# Substitutions in an antibody Fv designed against a bacterial ribosome-associated protein

Target, a bacterial ribosome-associated protein or one domain of it: MSEFTLNSGDEYIELYKVLKAEGMTSAGAEAKHAIAEGLVLVNNEVETRKRKKLLPGDLVSFNGETVKIVAAQ

Starting Fv: VH: QVQLVQSGAEVKKPGASVKVSCKASGYTFTRYDIEWVRQAPRQGLEWMGEIDPSVGDTRLNQKFKDRVTMTRDTSTSTVYMELSSLRSEDTAVYYCARLREVKGLDYWGQGTLVTVSS VL: DIVMTQTPLSLSVTPGQPASISCRSSQSLVEDDDFSELYWYLHKPGQPPQLLIYEVSNRASGVPDRFSGSGSGTDFTLKISRVEAEDVGVYYCMQATQAPYTFGGGTKVEIK

Modelled complex:
């Protein structure tokens, strides 16, 4: 399980940006469309909103990979 | 069939509040944000904000943030928009609309006329 | 806020003739990966707005192929290849790249 660390000063990150930053999709358009098609899970439930706010502790799953959002130190 | 049904027209005095309801049916209520858009007479469309019905989170147009409250009731699949401290320039038709990612505002309520007059 | 400017404010079109509506944003709607959250809506009298075009150029379900969208960056266009009586109404562009989401001022299309 990979971790995505929020940038210092950020309280959250939007879902599609995590998919891009972690390379779970090859492009931003792919991230947006994967989310819209219901292929992405947040905390094990389908999420279709690309701008869903992800907080520390949230889990993002796509294509068999899972990333946990963690706070900046 | 996806349907958004709004509450009826309201007439209010300046300084009062109005609460408009929007009942959703025909889809999984908690999966899509609901947007609120208004149109004053002879004016264009203006986005007021949105609510995530699953958790109740909102994203509001700063123009309204101190006067607008958006809530939902998941047991009735209904969202609410309350606008307080009404002024005559708040006279408008208020729409709720479902935001479908990529596709935009694909289903709209029928609109609710709110008239603010002395 | 991103300001959306539409031109013209109104069009009076002979049935069967083309129409073209311009929408300009005050800043680029392109994010790092070149997709634009640009939409077109039609507001017919007595009806709520209806979605016509999403992501610049894609027609929504049930929208006739005489409607087409194009553009990039800050400049976008909606074209109607042959205006019909049912096309009367006010057309709005909208950006959803960043909150607050903003609409253009509208273009009224009439039949002359």
């Amino acid at each position: 399980m990979s971790e995505f660390t929020l940038n210092s000063g950020d309280e959250y990150i939007e879902l599609y940006k995590v998919l891009k930053a972690e390379g779970m999709t090859s492009a931003g358009a792919e991230a947006k469309h994967a989310i819209a098609e219901g292929l992405v899970l947040v905390n094990n439930e389908v999420e279709t909103r690309k701008r869903k706010k992800l907080l520390p502790g949230d889990l993002v799953s796509f294509n068999g990979e899972t990333v946990k959002i963690v706070a900046a130190q | 069939q996806v349907q958004l049904v709004q509450s009826g027209a309201e007439v209010k005095k300046p300084g009062a509040s109005v609460k408009v309801s929007c009942k959703a049916s025909g889809y999984t209520f908690t999966r899509y944000d609901i947007e609120w858009v208004r149109q004053a007479p002879r004016q264009g469309l203006e986005w007021m904000g949105e609510i995530d019905p699953s958790v109740g989170d909102t994203r509001l147009n700063q123009k309204f943030k101190d006067r607008v409250t958006m809530t939902r009731d998941t047991s009735t699949s209904t969202v609410y928009m309350e606008l307080s401290s009404l002024r005559s320039e708040d006279t408008a038709v208020y729409y709720c609309a479902r935001l479908r990612e990529v596709k935009g505002l694909d289903y709209w309520g029928q609109g609710t006329l709110v008239t603010v007059s002395s | 806020d991103i300001v959306m400017t539409q031109t013209p404010l109104s069009l009076s079109v002979t049935p069967g003739q083309p129409a073209s509506i311009s929408c300009r944003s005050s800043q680029s709607l392109v994010e790092d990966d070149d997709f634009s959250e640009l939409y077109w809506y039609l507001h017919k009298p007595g009806q709520p707005p209806q979605l016509l075009i999403y992501e610049v150029s894609n027609r929504a379900s049930g929208v006739p192929d005489r409607f087409s969208g194009s553009g990039s960056g800050t400049d976008f266009t909606l074209k109607i290849s042959r205006v019909e009586a049912e096309d009367v109404g006010v057309y709005y562009c909208m950006q959803a790249t960043q909150a607050p989401y903003t609409f253009g001022g509208g273009t009224k299309v009439e039949i002359k």

The site centred on a basic target loop, Arg49 through Lys53, and a neighbouring helix bearing Gly28, Ala29, Lys32, Ile35 and Ala36. Binder residues are labelled VH or VL, and numbering is sequential along each chain. All structures and binding effects described here were predicted by computation, not measured in a laboratory. Each round modified the running best, initially the starting Fv, and was compared with it.

## Round 1: VH Glu101Ala

VH Glu101Ala, in CDR-H3, underperformed in silico and was dropped. The glutamate had rested against target Ala36 and Lys50, pairing with the lysine's charge and hydrogen bonding to its backbone. The variant could not be placed reliably on the target, so its contacts remained unknown.

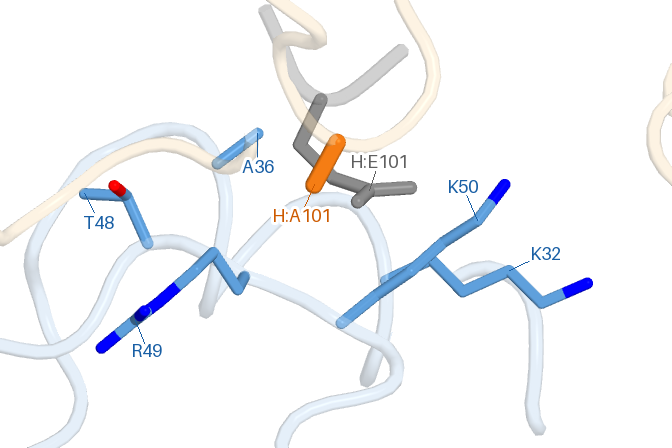
VH Glu101Ala, with the old side chain in gray, the new one in orange and target residues, including Ala36 and Lys50, in blue. These views use one predicted model apiece and draw its polar contacts as dashes; a bond that most other predictions lack is treated as absent in the text.

## Round 2: VL Phe35Tyr

In CDR-L1, VL Phe35Tyr was predicted to be neutral and was not kept. Phenylalanine had lain against target Lys32, whereas tyrosine met Ala29, apparently an even exchange.

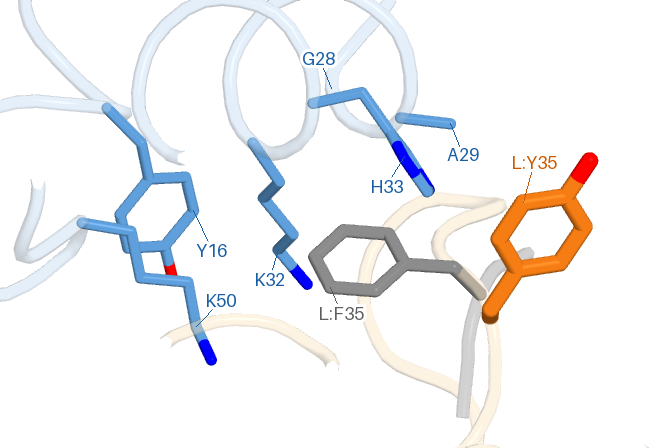
VL Phe35Tyr with target Ala29, Lys32 and His33.

## Round 3: VH Ser54Phe

The CDR-H2 substitution VH Ser54Phe was predicted to be strongly deleterious, leaving the running best unchanged. Serine had hydrogen bonded to target Arg49. Phenylalanine is bulky and lacks the hydroxyl, but no dependable model of the complex emerged to show which difference mattered.

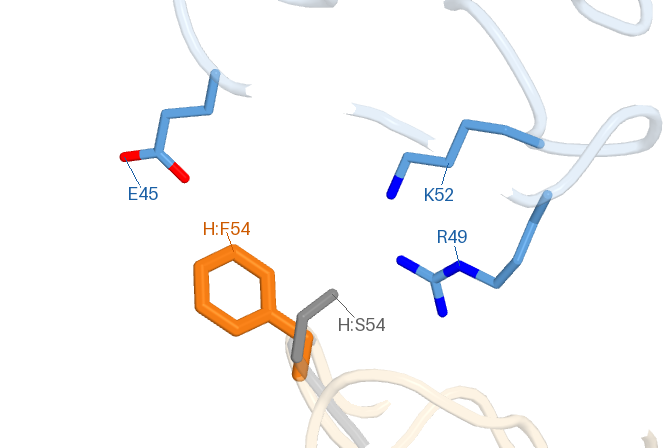
VH Ser54Phe with target Glu45, Arg49 and Lys52.

## Round 4: VL Phe35Asp

VL Phe35Asp outperformed the starting Fv in silico and became the running best. Ring packing against target Lys32 gave way to a hydrogen bond with His33. Next door, VL Asp34 gained salt bridges to target Lys32 and Lys50, and VH Glu101 settled against Lys32. Meanwhile, VH Val102 left target Ala36, and VL Glu55 lost its hydrogen bond to His33.

Since tyrosine had made little difference, removing the ring or adding negative charge may have helped the loop engage the lysines.

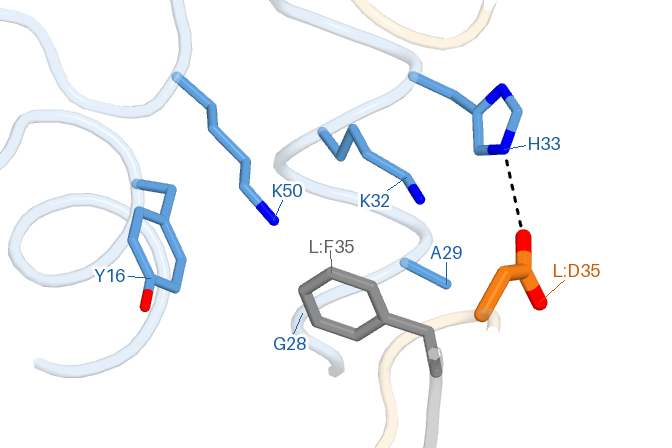
VL Phe35Asp with target Lys32, His33 and Lys50.

## Round 5: VL Thr97Asp

VL Thr97Asp, in CDR-L3, roughly matched the running best in silico and was not retained. Either residue hydrogen bonded to target Arg51 through its own backbone, which probably made the side chain less important.

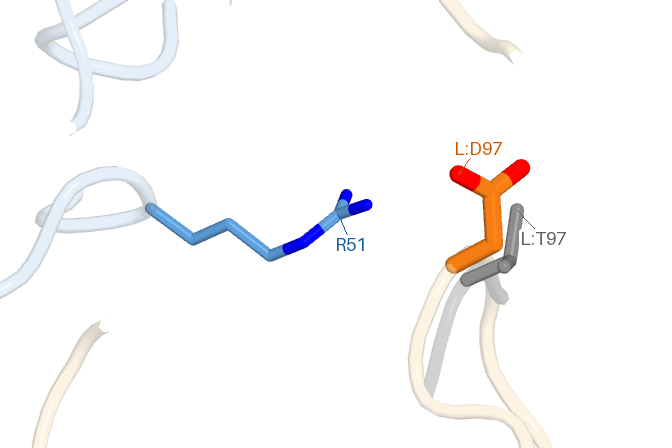
VL Thr97Asp with target Arg51.

## Round 6: VH Arg31Lys and VH Glu101Ala

Together, VH Arg31Lys and VH Glu101Ala were predicted to be deleterious and were discarded. In CDR-H1, arginine had leaned on target Val46 and used its backbone to bond with Arg49. Lysine instead paired with target Glu45 and bonded to the Val46 backbone. Alanine only grazed the target, giving up the glutamate's packing against Lys32, Ala36 and Lys50 and its bond to the Lys50 backbone.

Salt bridges from VL Glu31 to target Arg51 and from VL Asp34 to Lys32 also disappeared. The result agreed with round 1, although the substitutions' separate effects were unresolved.

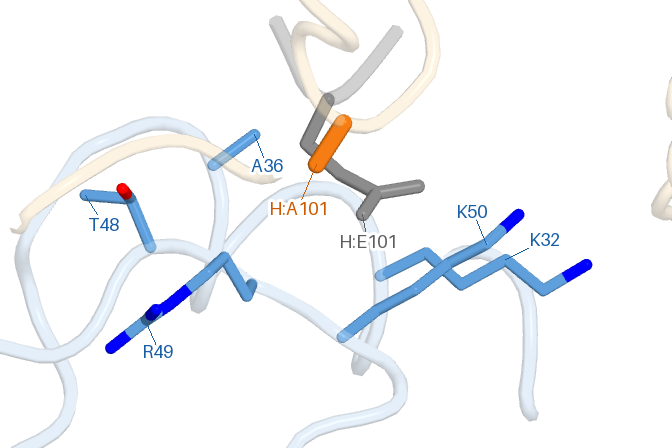
VH Glu101Ala with target Lys32, Ala36, Thr48 and Lys50.

## Round 7: VH Val55Arg and VH Glu101Leu

The combination of VH Val55Arg and VH Glu101Leu was predicted to be beneficial, and both were carried forward. In CDR-H2, valine had scarcely reached target Lys52. Arginine extended to Leu55 and formed a salt bridge with Asp58 on the target, despite the nearby positive charge of Lys52. Leucine lost the glutamate's hydrogen bond but kept its packing partners and added target Ile35 and Thr48.

Elsewhere, the VH Thr58 backbone gained a bond to target Lys53, while VL Glu31 and VL Glu37 lost salt bridges to Arg51 and Lys32, respectively. The gain could have come from either substitution or both.

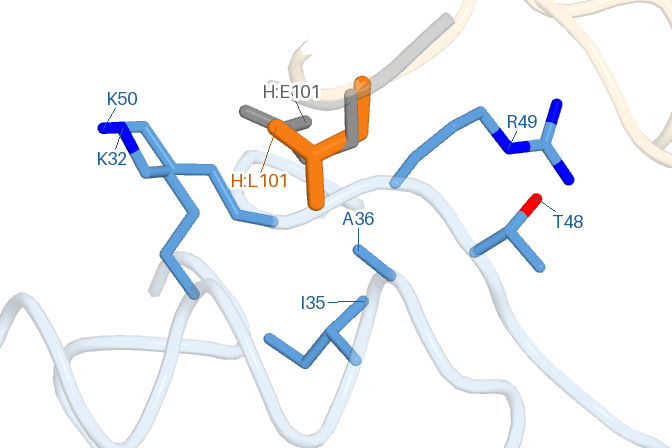
VH Glu101Leu with target Lys32, Ile35, Ala36, Thr48 and Lys50.

## Round 8: VH Leu101Ala

VH Leu101Ala underperformed by a wide margin in silico, so leucine stayed. It had spanned target Lys32, Ile35 and Ala36 in the helix and Thr48 and Lys50 in the loop, whereas alanine merely brushed Ala36 and Thr48. VH Arg31 also lost its hold on target Thr48, and VH Asp33 its packing against Arg49. Filling the space between helix and loop appeared to support the neighbouring contacts.

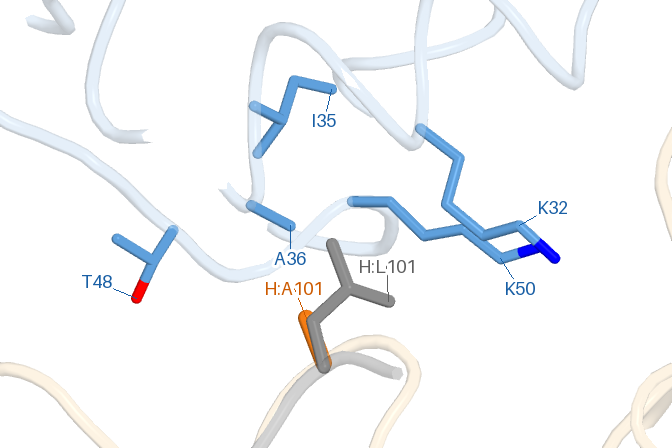
VH Leu101Ala with target Ile35, Ala36 and Thr48.

## Round 9: VL Asp34Met

With VL Asp34Met in CDR-L1, the design outperformed the running best in silico and replaced it. Aspartate had formed salt bridges with target Lys32 and Lys50. Methionine lay against those lysines and also reached Tyr16, Gly28 and Ala29. VL Glu31 now paired with target Lys50, and VL Asp33 hydrogen bonded to the Gly28 and Ala29 backbone, although VH Val102 lost contact with Lys32.

Lysine carries its charge on a hydrocarbon stem, so even a basic patch offers nonpolar surface. Methionine plausibly covered that surface while nearby acids met the charges.

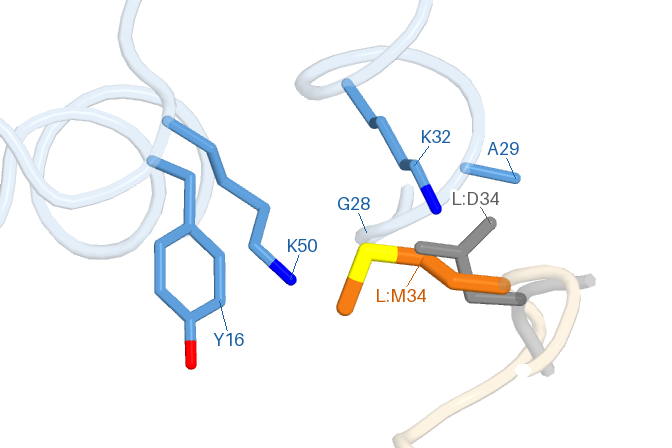
VL Asp34Met with target Tyr16, Gly28, Ala29, Lys32 and Lys50.

## Round 10: VH Arg59Gln

VH Arg59Gln, in CDR-H2, was predicted to be deleterious and was set aside. Arginine had formed a salt bridge with target Glu14, bonded to the Arg51 backbone and lain alongside Lys53 despite their like charges. Glutamine, shorter and uncharged, kept no consistent contact.

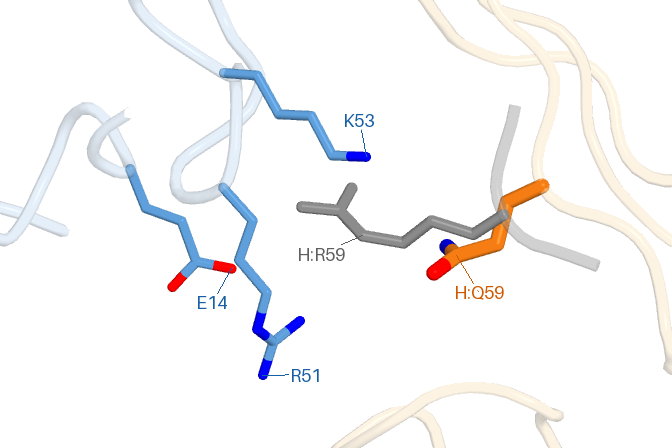
VH Arg59Gln with target Glu14, Arg51 and Lys53.

## Round 11: VH Pro53Gly

The VH Pro53Gly variant markedly underperformed in silico, and proline was retained. Both residues only skimmed target Arg49, and the loss of VH Arg31 packing against Thr48 hardly explained so large an effect. Proline restricts the backbone whereas glycine frees it, so the substitution may have loosened CDR-H2.

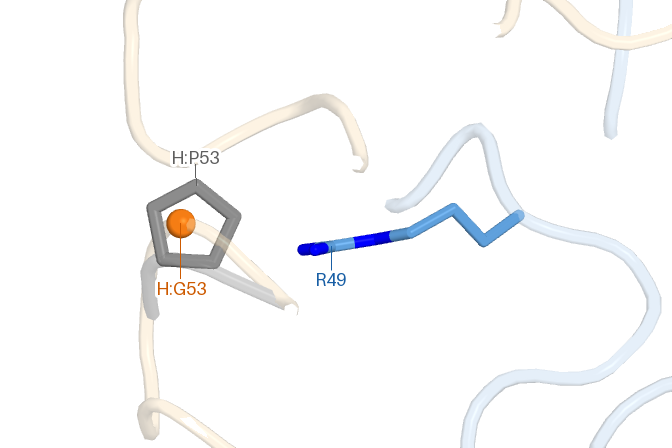
VH Pro53Gly with target Arg49.

## Round 12: VH Ser54Leu

VH Ser54Leu was predicted to be deleterious and was not adopted. Serine, which by now hydrogen bonded to target Lys52, gave way to a side chain with only glancing contacts at Arg49 and Lys52. Together with round 3, this suggested that a small polar residue suited the position better than a large nonpolar one.

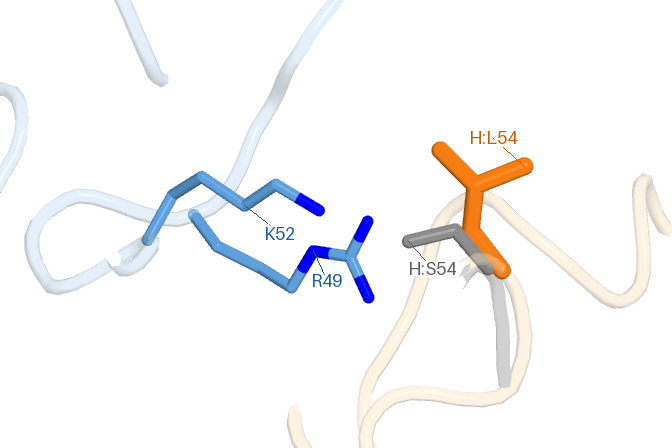
VH Ser54Leu with target Arg49 and Lys52.

## Round 13: VH Leu101Ala

VH Leu101Ala, now tested alongside VL Met34, was predicted to be strongly deleterious and was rejected. Leucine's packing against target Lys32, Ile35, Ala36 and Lys50 was replaced by contact with Thr48 alone. VH Arg31 and VH Asp33 suffered the same losses as in round 8, suggesting that the added VL packing could not stand in for leucine.

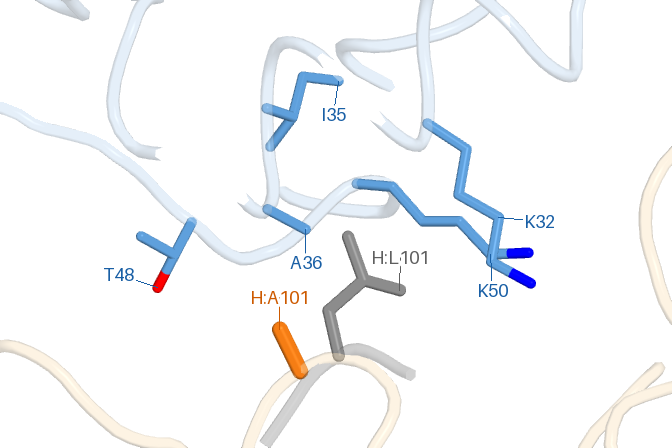
VH Leu101Ala with target Lys32, Ile35, Ala36, Thr48 and Lys50.

## Round 14: VH Leu101Tyr and VL Ala96Arg

A variant combining VH Leu101Tyr and VL Ala96Arg underperformed severely in silico, and neither substitution was kept. Tyrosine packed and hydrogen bonded with target Lys50 but lacked leucine's helix contacts. In CDR-L3, the alanine's backbone bond to target Arg51 dwindled to a marginal contact. VH Arg31 also lost its contacts with target Val46 and Thr48. An oversized ring, repulsion between arginines or both could have been responsible.

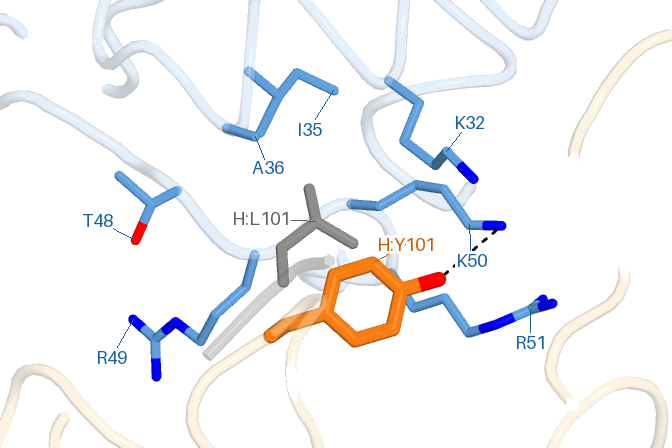
VH Leu101Tyr with target Lys32, Ile35, Ala36 and Lys50.

## Round 15: VH Arg31Lys and VH Arg59Leu

Pairing VH Arg31Lys with VH Arg59Leu was predicted to be highly deleterious, so both arginines remained. VH Arg31 had engaged target Val46, Thr48 and Arg49, while VH Arg59 had engaged Glu14, Arg51 and Lys53. The variant's placement was too uncertain to assign new contacts, and neither substitution could be blamed alone.

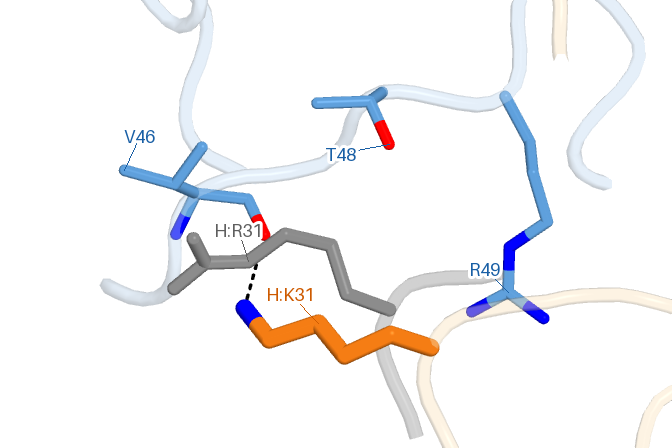
VH Arg31Lys with target Val46, Thr48 and Arg49.

## Round 16: VL Glu31Val

For VL Glu31Val, in CDR-L1, the predicted effect was neutral, and the running best stood. The salt bridge to target Lys50 vanished, and valine found no lasting partner. The bridge may have been dispensable because VL Glu37 also paired with that lysine.

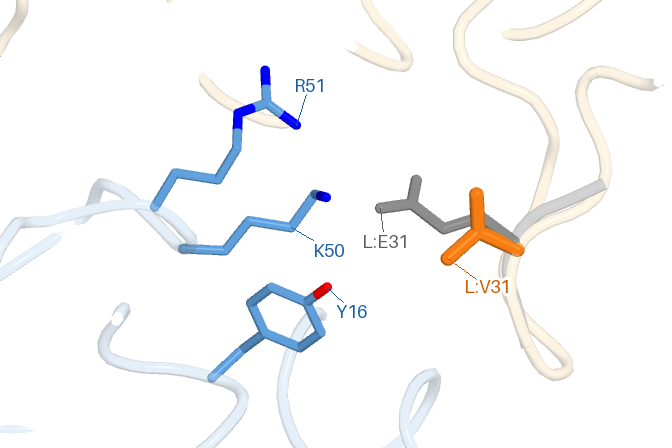
VL Glu31Val with target Tyr16, Lys50 and Arg51.

## Round 17: VH Arg59Tyr

VH Arg59Tyr greatly underperformed in silico and was discarded. Tyrosine preserved none of the arginine's contacts with target Glu14, Arg51 and Lys53 and established no stable ones of its own. As with glutamine, the likely deficit was a long, flexible side chain ending in a positive charge.

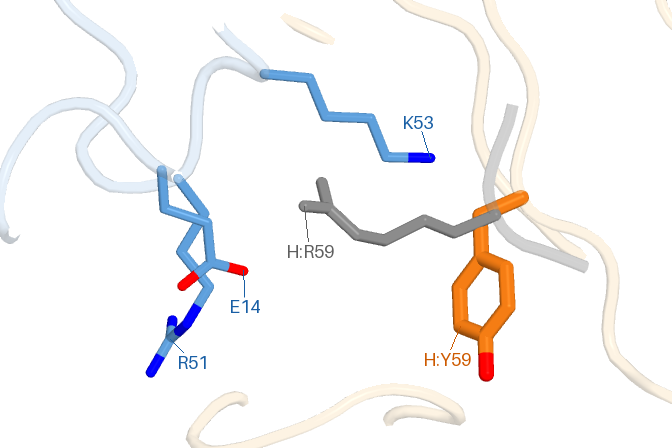
VH Arg59Tyr with target Glu14, Arg51 and Lys53.

## The overall best design

The round 9 design ranked highest and far outperformed the starting Fv in silico. It carried VH Val55Arg, VH Glu101Leu, VL Asp34Met and VL Phe35Asp, and its interface was modelled with confidence.

Final Fv: VH: QVQLVQSGAEVKKPGASVKVSCKASGYTFTRYDIEWVRQAPRQGLEWMGEIDPSRGDTRLNQKFKDRVTMTRDTSTSTVYMELSSLRSEDTAVYYCARLRLVKGLDYWGQGTLVTVSS VL: DIVMTQTPLSLSVTPGQPASISCRSSQSLVEDDMDSELYWYLHKPGQPPQLLIYEVSNRASGVPDRFSGSGSGTDFTLKISRVEAEDVGVYYCMQATQAPYTFGGGTKVEIK

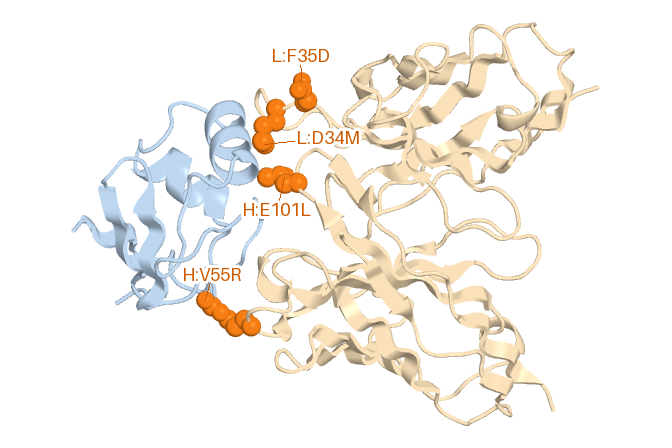
The whole final complex, with the target in pale blue, the binder in pale orange and side chains that differ from the start as orange spheres.

## What this target wants from a binder

The predictions favored flexible nonpolar side chains amid charged partners: leucine at VH 101, between the target's helix and basic loop, and methionine at VL 34, against target Tyr16 and the helix. Around them, VH Asp33, VH Asp52, VL Glu37 and VL Glu55 paired with the target's basic residues, though these acids were never varied. At VL 35, aspartate was preferred to an aromatic ring.

In CDR-H2, the predictions favored arginine at VH 59 to reach target Glu14, a small polar serine at VH 54 and proline at VH 53. VH Arg55, facing target Asp58, and VH Arg31, along the loop, also belonged to the best interface, but neither was tested alone. VL 31 and VL 97 each tolerated the substitution tried.

The changes to avoid, on this computed evidence, were shrinking VH 101 to alanine, placing nonpolar bulk at VH 54, putting glycine at VH 53 and replacing VH Arg59 with an uncharged residue.